Target, a DUF4174 domain-containing protein from Cellulophaga: MKHILKYVTILTCFFFYSPITMAQDISDFKWKNRVLLLVDTELNSENIKQQIKVFEGLHDAFQERDIIYFIITSKGSYDSDKQLLNLKGLETYYHKDFSGLILLGKDGGIKLKTPFIVTAKTIISLIDSMPMRQSEMNSPRSIKLQ

Starting design, an 83-residue minibinder: GESWYEVQKRIFEKLAKKYGVPSDKLEEKQGAFLVFVIENDEESLLNPSEELLEKAMKILGVDDKEKAREFIREYLEAKKKAQ

Structure prediction before any mutation:
Amino acid sequence: MKHILKYVTILTCFFFYSPITMAQDISDFKWKNRVLLLVDTELNSENIKQQIKVFEGLHDAFQERDIIYFIITSKGSYDSDKQLLNLKGLETYYHKDFSGLILLGKDGGIKLKTPFIVTAKTIISLIDSMPMRQSEMNSPRSIKLQ
Amino acid sequence: GESWYEVQKRIFEKLAKKYGVPSDKLEEKQGAFLVFVIENDEESLLNPSEELLEKAMKILGVDDKEKAREFIREYLEAKKKAQ
Repeated sequence: MKHILKYVTILTCFFFYSPITMAQDISDFKWKNRVLLLVDTELNSENIKQQIKVFEGLHDAFQERDIIYFIITSKGSYDSDKQLLNLKGLETYYHKDFSGLILLGKDGGIKLKTPFIVTAKTIISLIDSMPMRQSEMNSPRSIKLQ
Repeated sequence: GESWYEVQKRIFEKLAKKYGVPSDKLEEKQGAFLVFVIENDEESLLNPSEELLEKAMKILGVDDKEKAREFIREYLEAKKKAQ
């Protein structure tokens, strides 16, 4: 009786507490966000820590430009709060040995792919040089291709 | 049409063949070189200090300062022509 109740309880908890994680594809962010992919072997590597430190104080600049970032490791993908997520479609952007920063434009195309560390000035000036960003500053509700 | 990133990548790849830039991780070298160009003004890139040339050599994987200097100069020239 005790063992049967234990198994039923465990099974019930597992069934109700199973994470319902909806798979997200990186293409879901097209025409919404510019995406930074921070790719390394470990979530808390020195490269990741230093690159995220560059982003400190840039909240408003990122928000104005619709920039979000994800951390991609051998163990999975993570959002900017380091929460594990199930991000799909990444394999077309880098090979397994890559370590660095990738910038995706709103069209989903690579705009920068480089080793760490990239300065705030470089990221912002690169984005601001692009035709789609310049169009947004003149007409933020217009959707224009490059 | 070809994006400005694709144009800059094509220019880099052409010069990489010309100056013997090693082909391993070439896309990463192109990205790092783009960052290098963005971070420095044109005058500094055309009249580079020894420190700046050494940084370019490390990015490109070349062991000759004059190759790095010529690479930078031709890159800037090709970039202007493509505009």

The target site comprises a strand from Lys111 to Thr114, loop residues including Phe98, Ile110, Pro115 and Thr119, and a helical face bearing Thr122, Ser125 and Leu126. The starting binder meets it with Trp4 and Tyr5 of helix 1, and Glu27, Glu28, Ala32, Val35, Ile38 and Glu39 of helix 2.

All structures and binding outcomes here are computed predictions, not measurements. Each trial makes a change to the reference, the best design so far.

## Trial 1: F36L

Checked in silico, F36L looks like a wash. Neither phenylalanine nor leucine keeps a consistent contact with the target from this helix 2 position, which probably explains the tolerance. The starting design remains the reference.

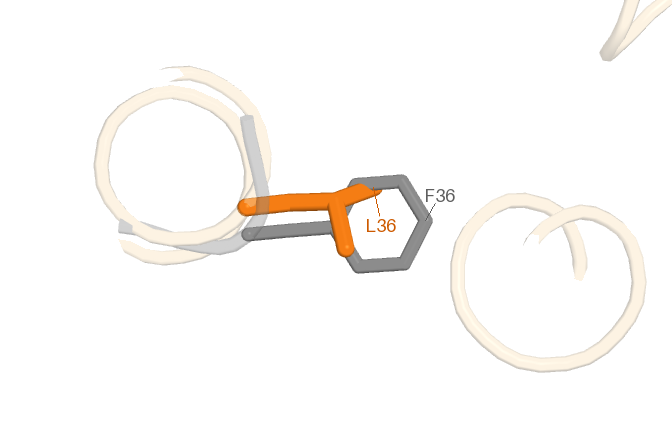
F36L, with the old side chain gray and the new one orange; target residues, blue in the close-ups, are too distant to appear here. Throughout, dashed lines are the polar contacts of just the one model drawn; the discussion ignores those that don't recur across predictions.

## Trial 2: E39L

The predicted effect of E39L on binding is strongly unfavorable. Binder Glu39 hydrogen-bonds to target Thr119 and Thr122, which a leucine side chain cannot do. That loss is a plausible cause, but the variant cannot be placed reliably, so its contacts are unknown. Glu39 stays.

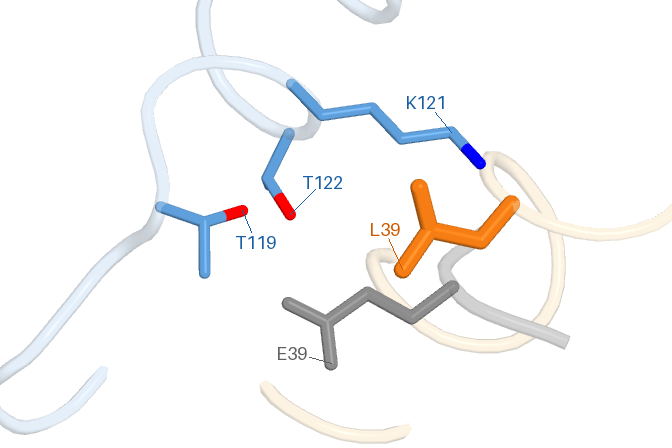
E39L beside target Thr119, Lys121 and Thr122.

## Trial 3: E27K

Against the reference, E27K is predicted to give a poorer binder. Binder Glu27 lies against target Lys113 and forms a salt bridge with it, whereas lysine only grazes target Ile110 and Lys113. The change likely turns attraction into repulsion, and it is dropped.

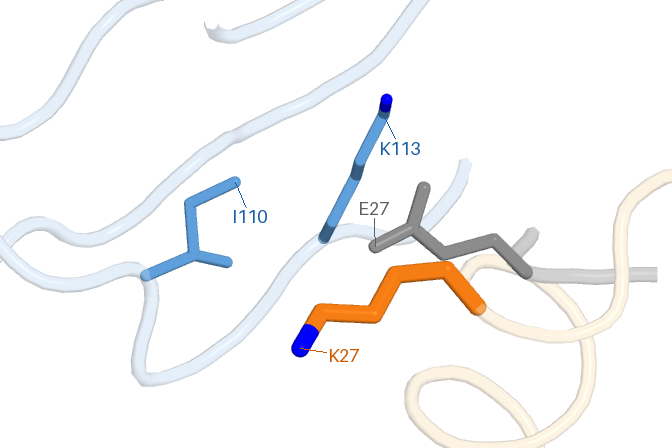
E27K beside target Ile110 and Lys113.

## Trial 4: E28N

E28N versus the reference is computed to be far better. Binder Glu28 rests on target Phe98 and Pro115, while asparagine keeps only Pro115. Elsewhere, binder Tyr5 gains contact with target Leu112, and the backbone of binder Gly31 gains a hydrogen bond to target Thr114. A shorter, neutral side chain may let helix 2 settle against the strand. This variant becomes the reference.

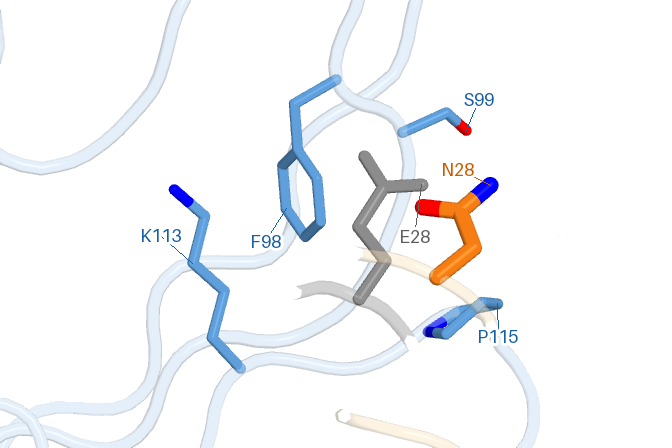
E28N with target Phe98, Ser99, Lys113 and Pro115.

## Trial 5: N28F

In silico, N28F looks like a large downgrade. The ring keeps asparagine's contact with target Pro115 and adds Phe98 and Ser99. However, binder Trp4, Val35 and Ile38 lose their packing with target Leu126, Leu112 and Thr122, respectively. Bulk here seems to shift the binder at the expense of the wider interface. Asn28 stays.

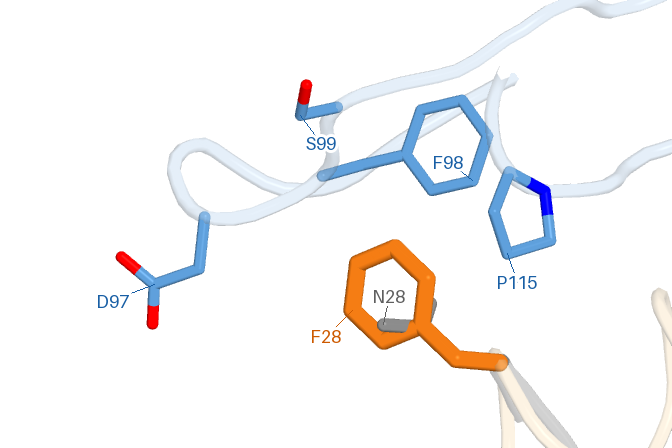
N28F with target Asp97, Phe98, Ser99 and Pro115.

## Trial 6: A32P

The modelled effect of A32P on binding is highly unfavorable. The backbone hydrogen bond from binder Ala32 to target Thr114 gives way to packing against target Pro115. Binder Gly31 also loses its bond to Thr114, and binder Asn28 leaves Pro115. Proline lacks an amide hydrogen and restricts the backbone, either of which could spoil this close fit. Ala32 is retained.

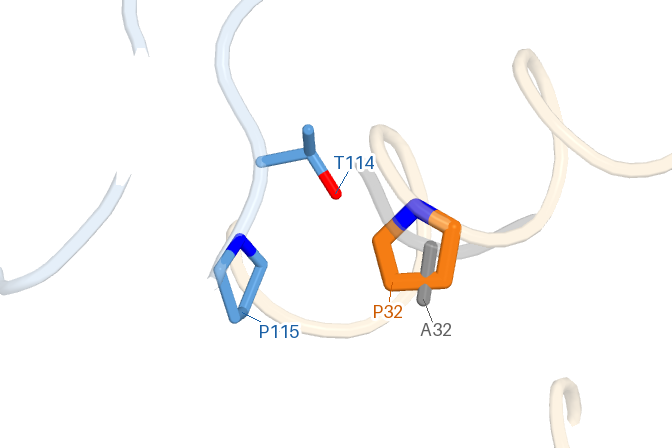
A32P beside target Thr114 and Pro115.

## Trial 7: L34I

Against the reference, L34I is predicted to give a much poorer binder. Both side chains reach target Leu112 from helix 2, but binder Tyr5 loses its own contact with that residue. Isoleucine branches next to the backbone and may disturb the helix, though the contacts do not fully explain so large a drop. The change is discarded.

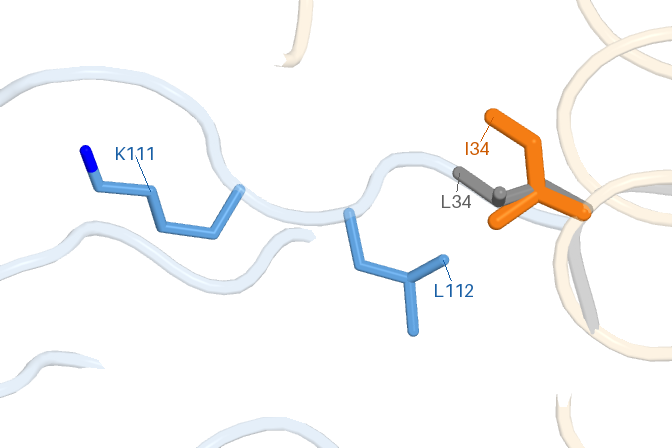
L34I beside target Lys111 and Leu112.

## Trial 8: L34Q

Compared with the reference, L34Q is computed to be better. Glutamine preserves leucine's packing against target Leu112 and adds a hydrogen bond to the backbone of target Lys111. This polar link to the strand appears to outweigh a lost contact between binder Trp4 and target Leu126. The reference now carries E28N and L34Q.

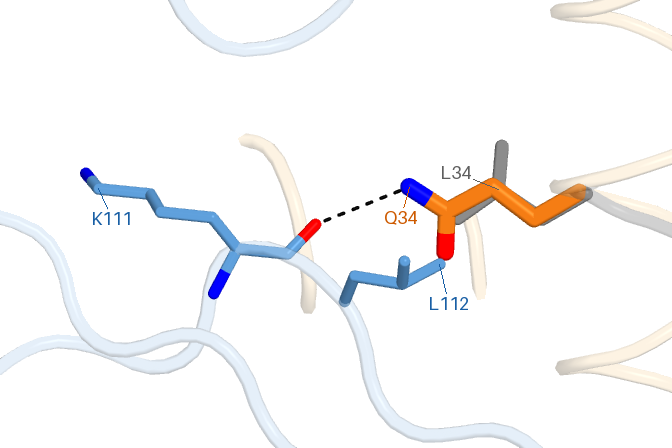
L34Q beside target Lys111 and Leu112.

## Trial 9: Q34K

Checked in silico, Q34K looks like a draw. Like glutamine, lysine bonds to the backbone of target Lys111 and lies against Leu112, although binder Tyr5 loses contact with the latter. A flexible chain ending in a hydrogen-bond donor seems to be the useful feature. Gln34 stays.

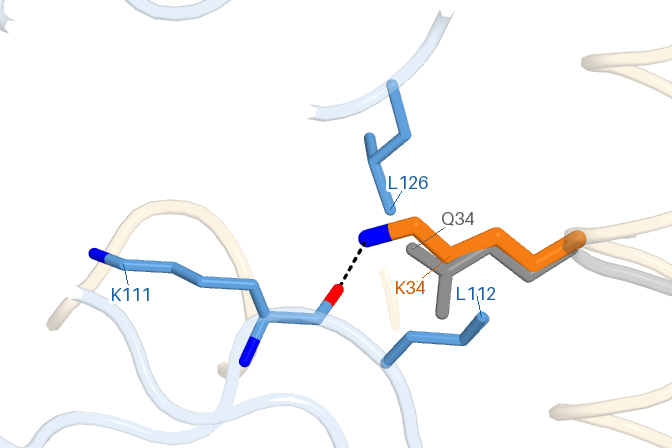
Q34K with target Lys111, Leu112 and Leu126.

## Trial 10: G31T

The predicted effect of G31T on binding is strongly unfavorable. In helix 2, glycine's backbone hydrogen bond to target Thr114 is replaced by packing. Binder Glu27 loses its salt bridge and packing with target Lys113, and binder Asn28 leaves target Pro115. New contacts link binder Ser3 and Tyr5 to target Ile110, and binder Glu39 to target Lys121. The rearrangement suggests that threonine has no room in the original pose. Gly31 is kept.

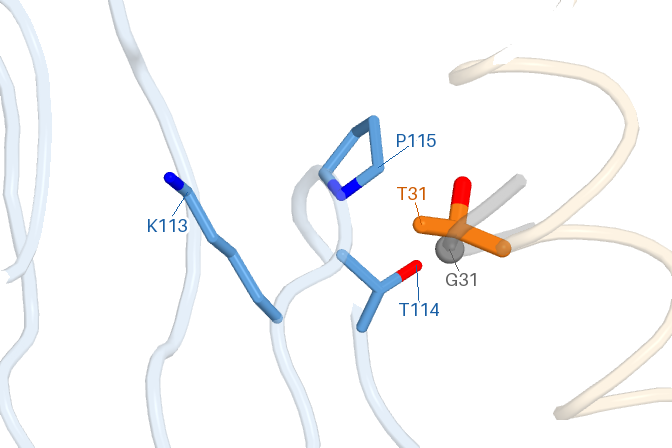
G31T with target Lys113, Thr114 and Pro115.

## Trial 11: Y5F

Against the reference, Y5F is predicted to leave binding about unchanged. From helix 1, phenylalanine covers target Ile110, Leu112 and Lys113 as tyrosine does, and also meets Lys111. The ring probably matters more than the hydroxyl. The reference keeps Tyr5.

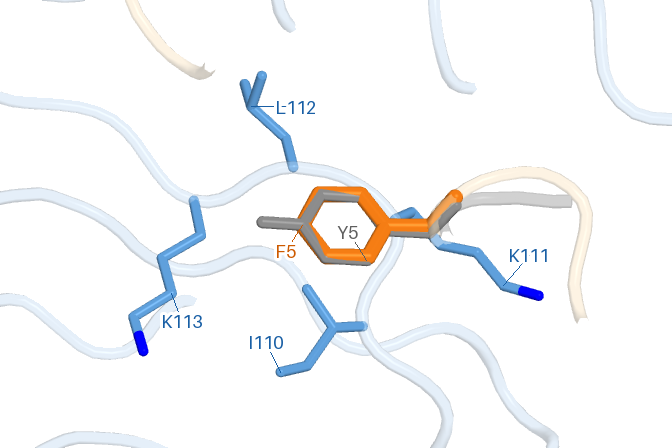
Y5F with target Ile110, Lys111, Leu112 and Lys113.

## Trial 12: N28V

N28V versus the reference is computed to be far worse. Valine still touches target Pro115, but binder Tyr5 loses target Leu112. The local contact does not explain the result. Since glutamate and phenylalanine also trail asparagine, this position may need a side chain that is both compact and polar. Asn28 remains.

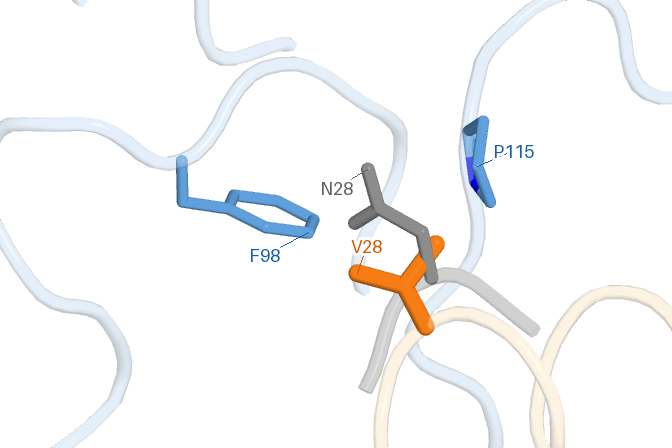
N28V beside target Phe98 and Pro115.

## Trial 13: Y5D

In silico, Y5D looks like a major downgrade. Aspartate touches target Lys111 and forms a salt bridge with it, but gives up the ring's packing across target Ile110, Leu112 and Lys113. The charge pair apparently cannot replace that broad nonpolar contact. The change is dropped.

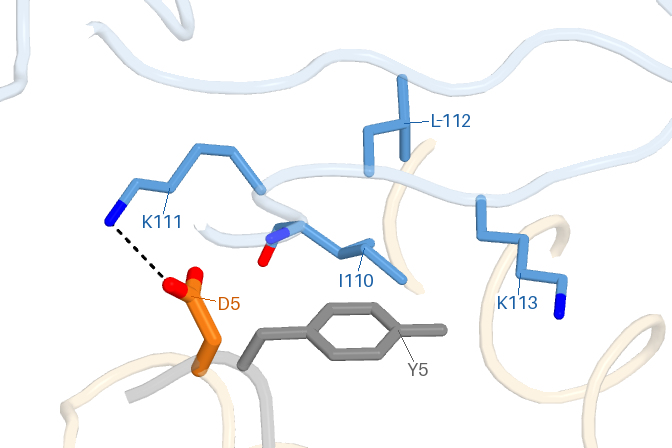
Y5D with target Ile110, Lys111, Leu112 and Lys113.

## Trial 14: I38L

The modelled effect of I38L on binding is roughly neutral. Either isomer sits against Thr122 and Leu126 on the target helix, although with leucine, binder Val35 loses contact with Thr122. This patch seems to accept either aliphatic shape. Ile38 stays.

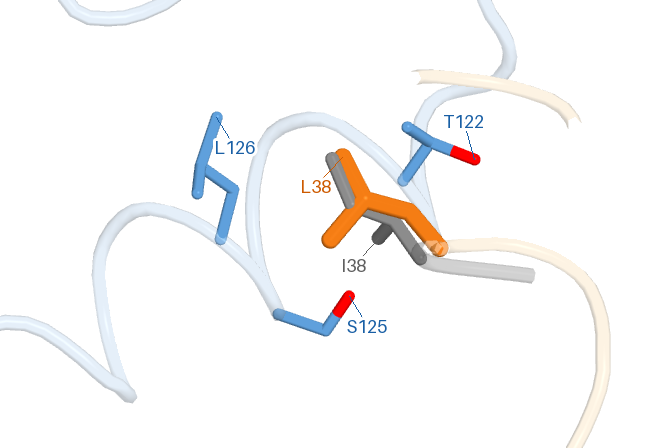
I38L with target Thr122, Ser125 and Leu126.

## Trial 15: V35H

Against the reference, V35H is predicted to give a far poorer binder. Binder Val35 spans target Leu112, Thr114 and Thr122. Histidine leaves the strand, lying against target Val118 and Thr122 and hydrogen-bonding to the latter, while binder Glu39 gains bonds to target Thr119 and Lys121. These additions seem not to compensate for valine's fit between strand and helix. Val35 is retained.

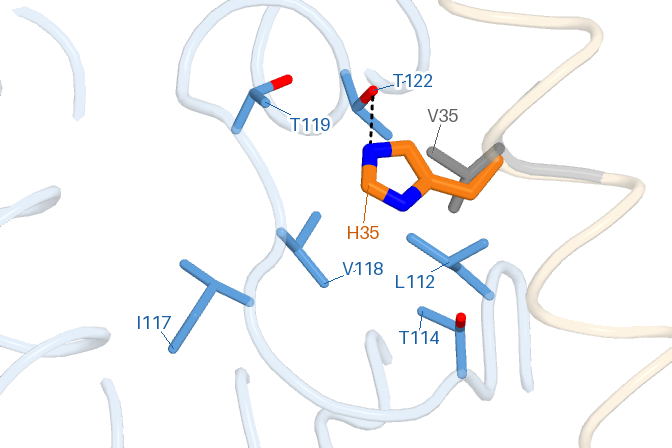
V35H with target Leu112, Thr114, Val118 and Thr122 among its neighbors.

## Trial 16: E39R

Compared with the reference, E39R is computed to be worse. Binder Glu39 hydrogen-bonds to target Thr122, whereas arginine merely rests against it and bonds to target Thr119. Together with E39L, this suggests a preference for a hydrogen-bond acceptor facing Thr122. Glu39 is kept.

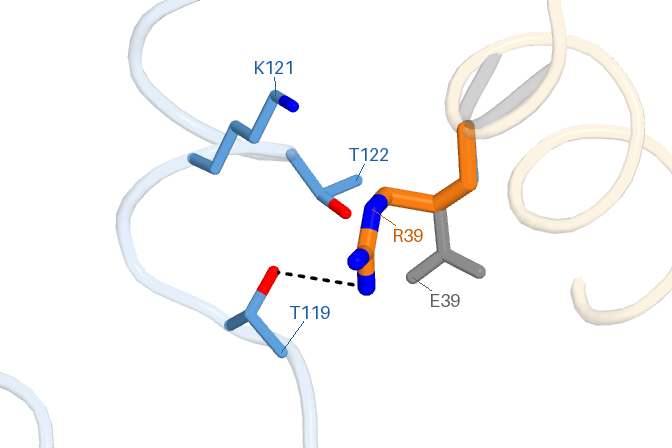
E39R beside target Thr119, Lys121 and Thr122.

## Trial 17: E27Q

Checked in silico, E27Q looks like a wash. Glutamine stays against target Lys113 and trades the salt bridge for a hydrogen bond to its backbone. Negative charge thus appears dispensable if another polar contact takes its place. The reference keeps Glu27.

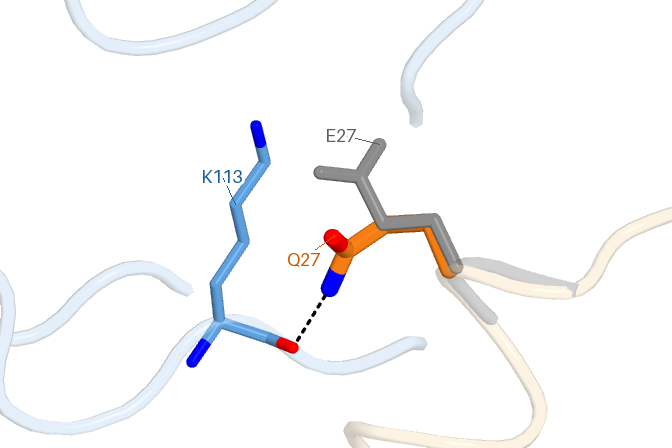
E27Q beside target Lys113.

## Final design and target preferences

The best design carries E28N and L34Q. It is predicted to bind far better than the start, and its interface is modelled with confidence.

Final sequence: GESWYEVQKRIFEKLAKKYGVPSDKLENKQGAFQVFVIENDEESLLNPSEELLEKAMKILGVDDKEKAREFIREYLEAKKKAQ

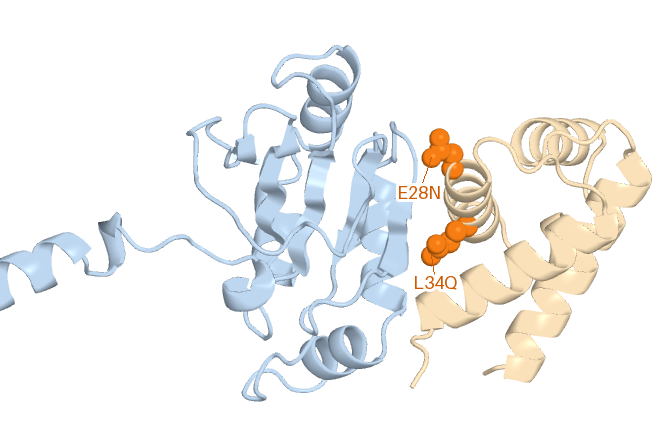
The final complex, with the target pale blue, the binder pale orange, and the side chains changed by E28N and L34Q as orange spheres.

The predictions favor a binder whose helix 2 sits close to the target strand. Binder Gly31 and Ala32 offer their backbones to target Thr114, and compact, polar Asn28 lies beside target Pro115. Binder position 34 does best with a flexible donor, glutamine or lysine, that reaches the backbone of target Lys111 while covering Leu112.

Around this center, the predictions favor an aromatic ring at binder position 5 over target Ile110, Leu112 and Lys113, valine at 35 between the target's strand and helix, and isoleucine or leucine at 38 against target Thr122 and Leu126. Glutamate or glutamine at binder position 27 suits target Lys113, and glutamate at 39 suits target Thr122.

In the binder, they disfavor positive charge at 27 or 39, leucine at 39, glutamate or the hydrophobic residues tried at 28, threonine at 31, proline at 32 and isoleucine at 34. They also argue against trading strand packing at 5 or 35 for a new polar contact.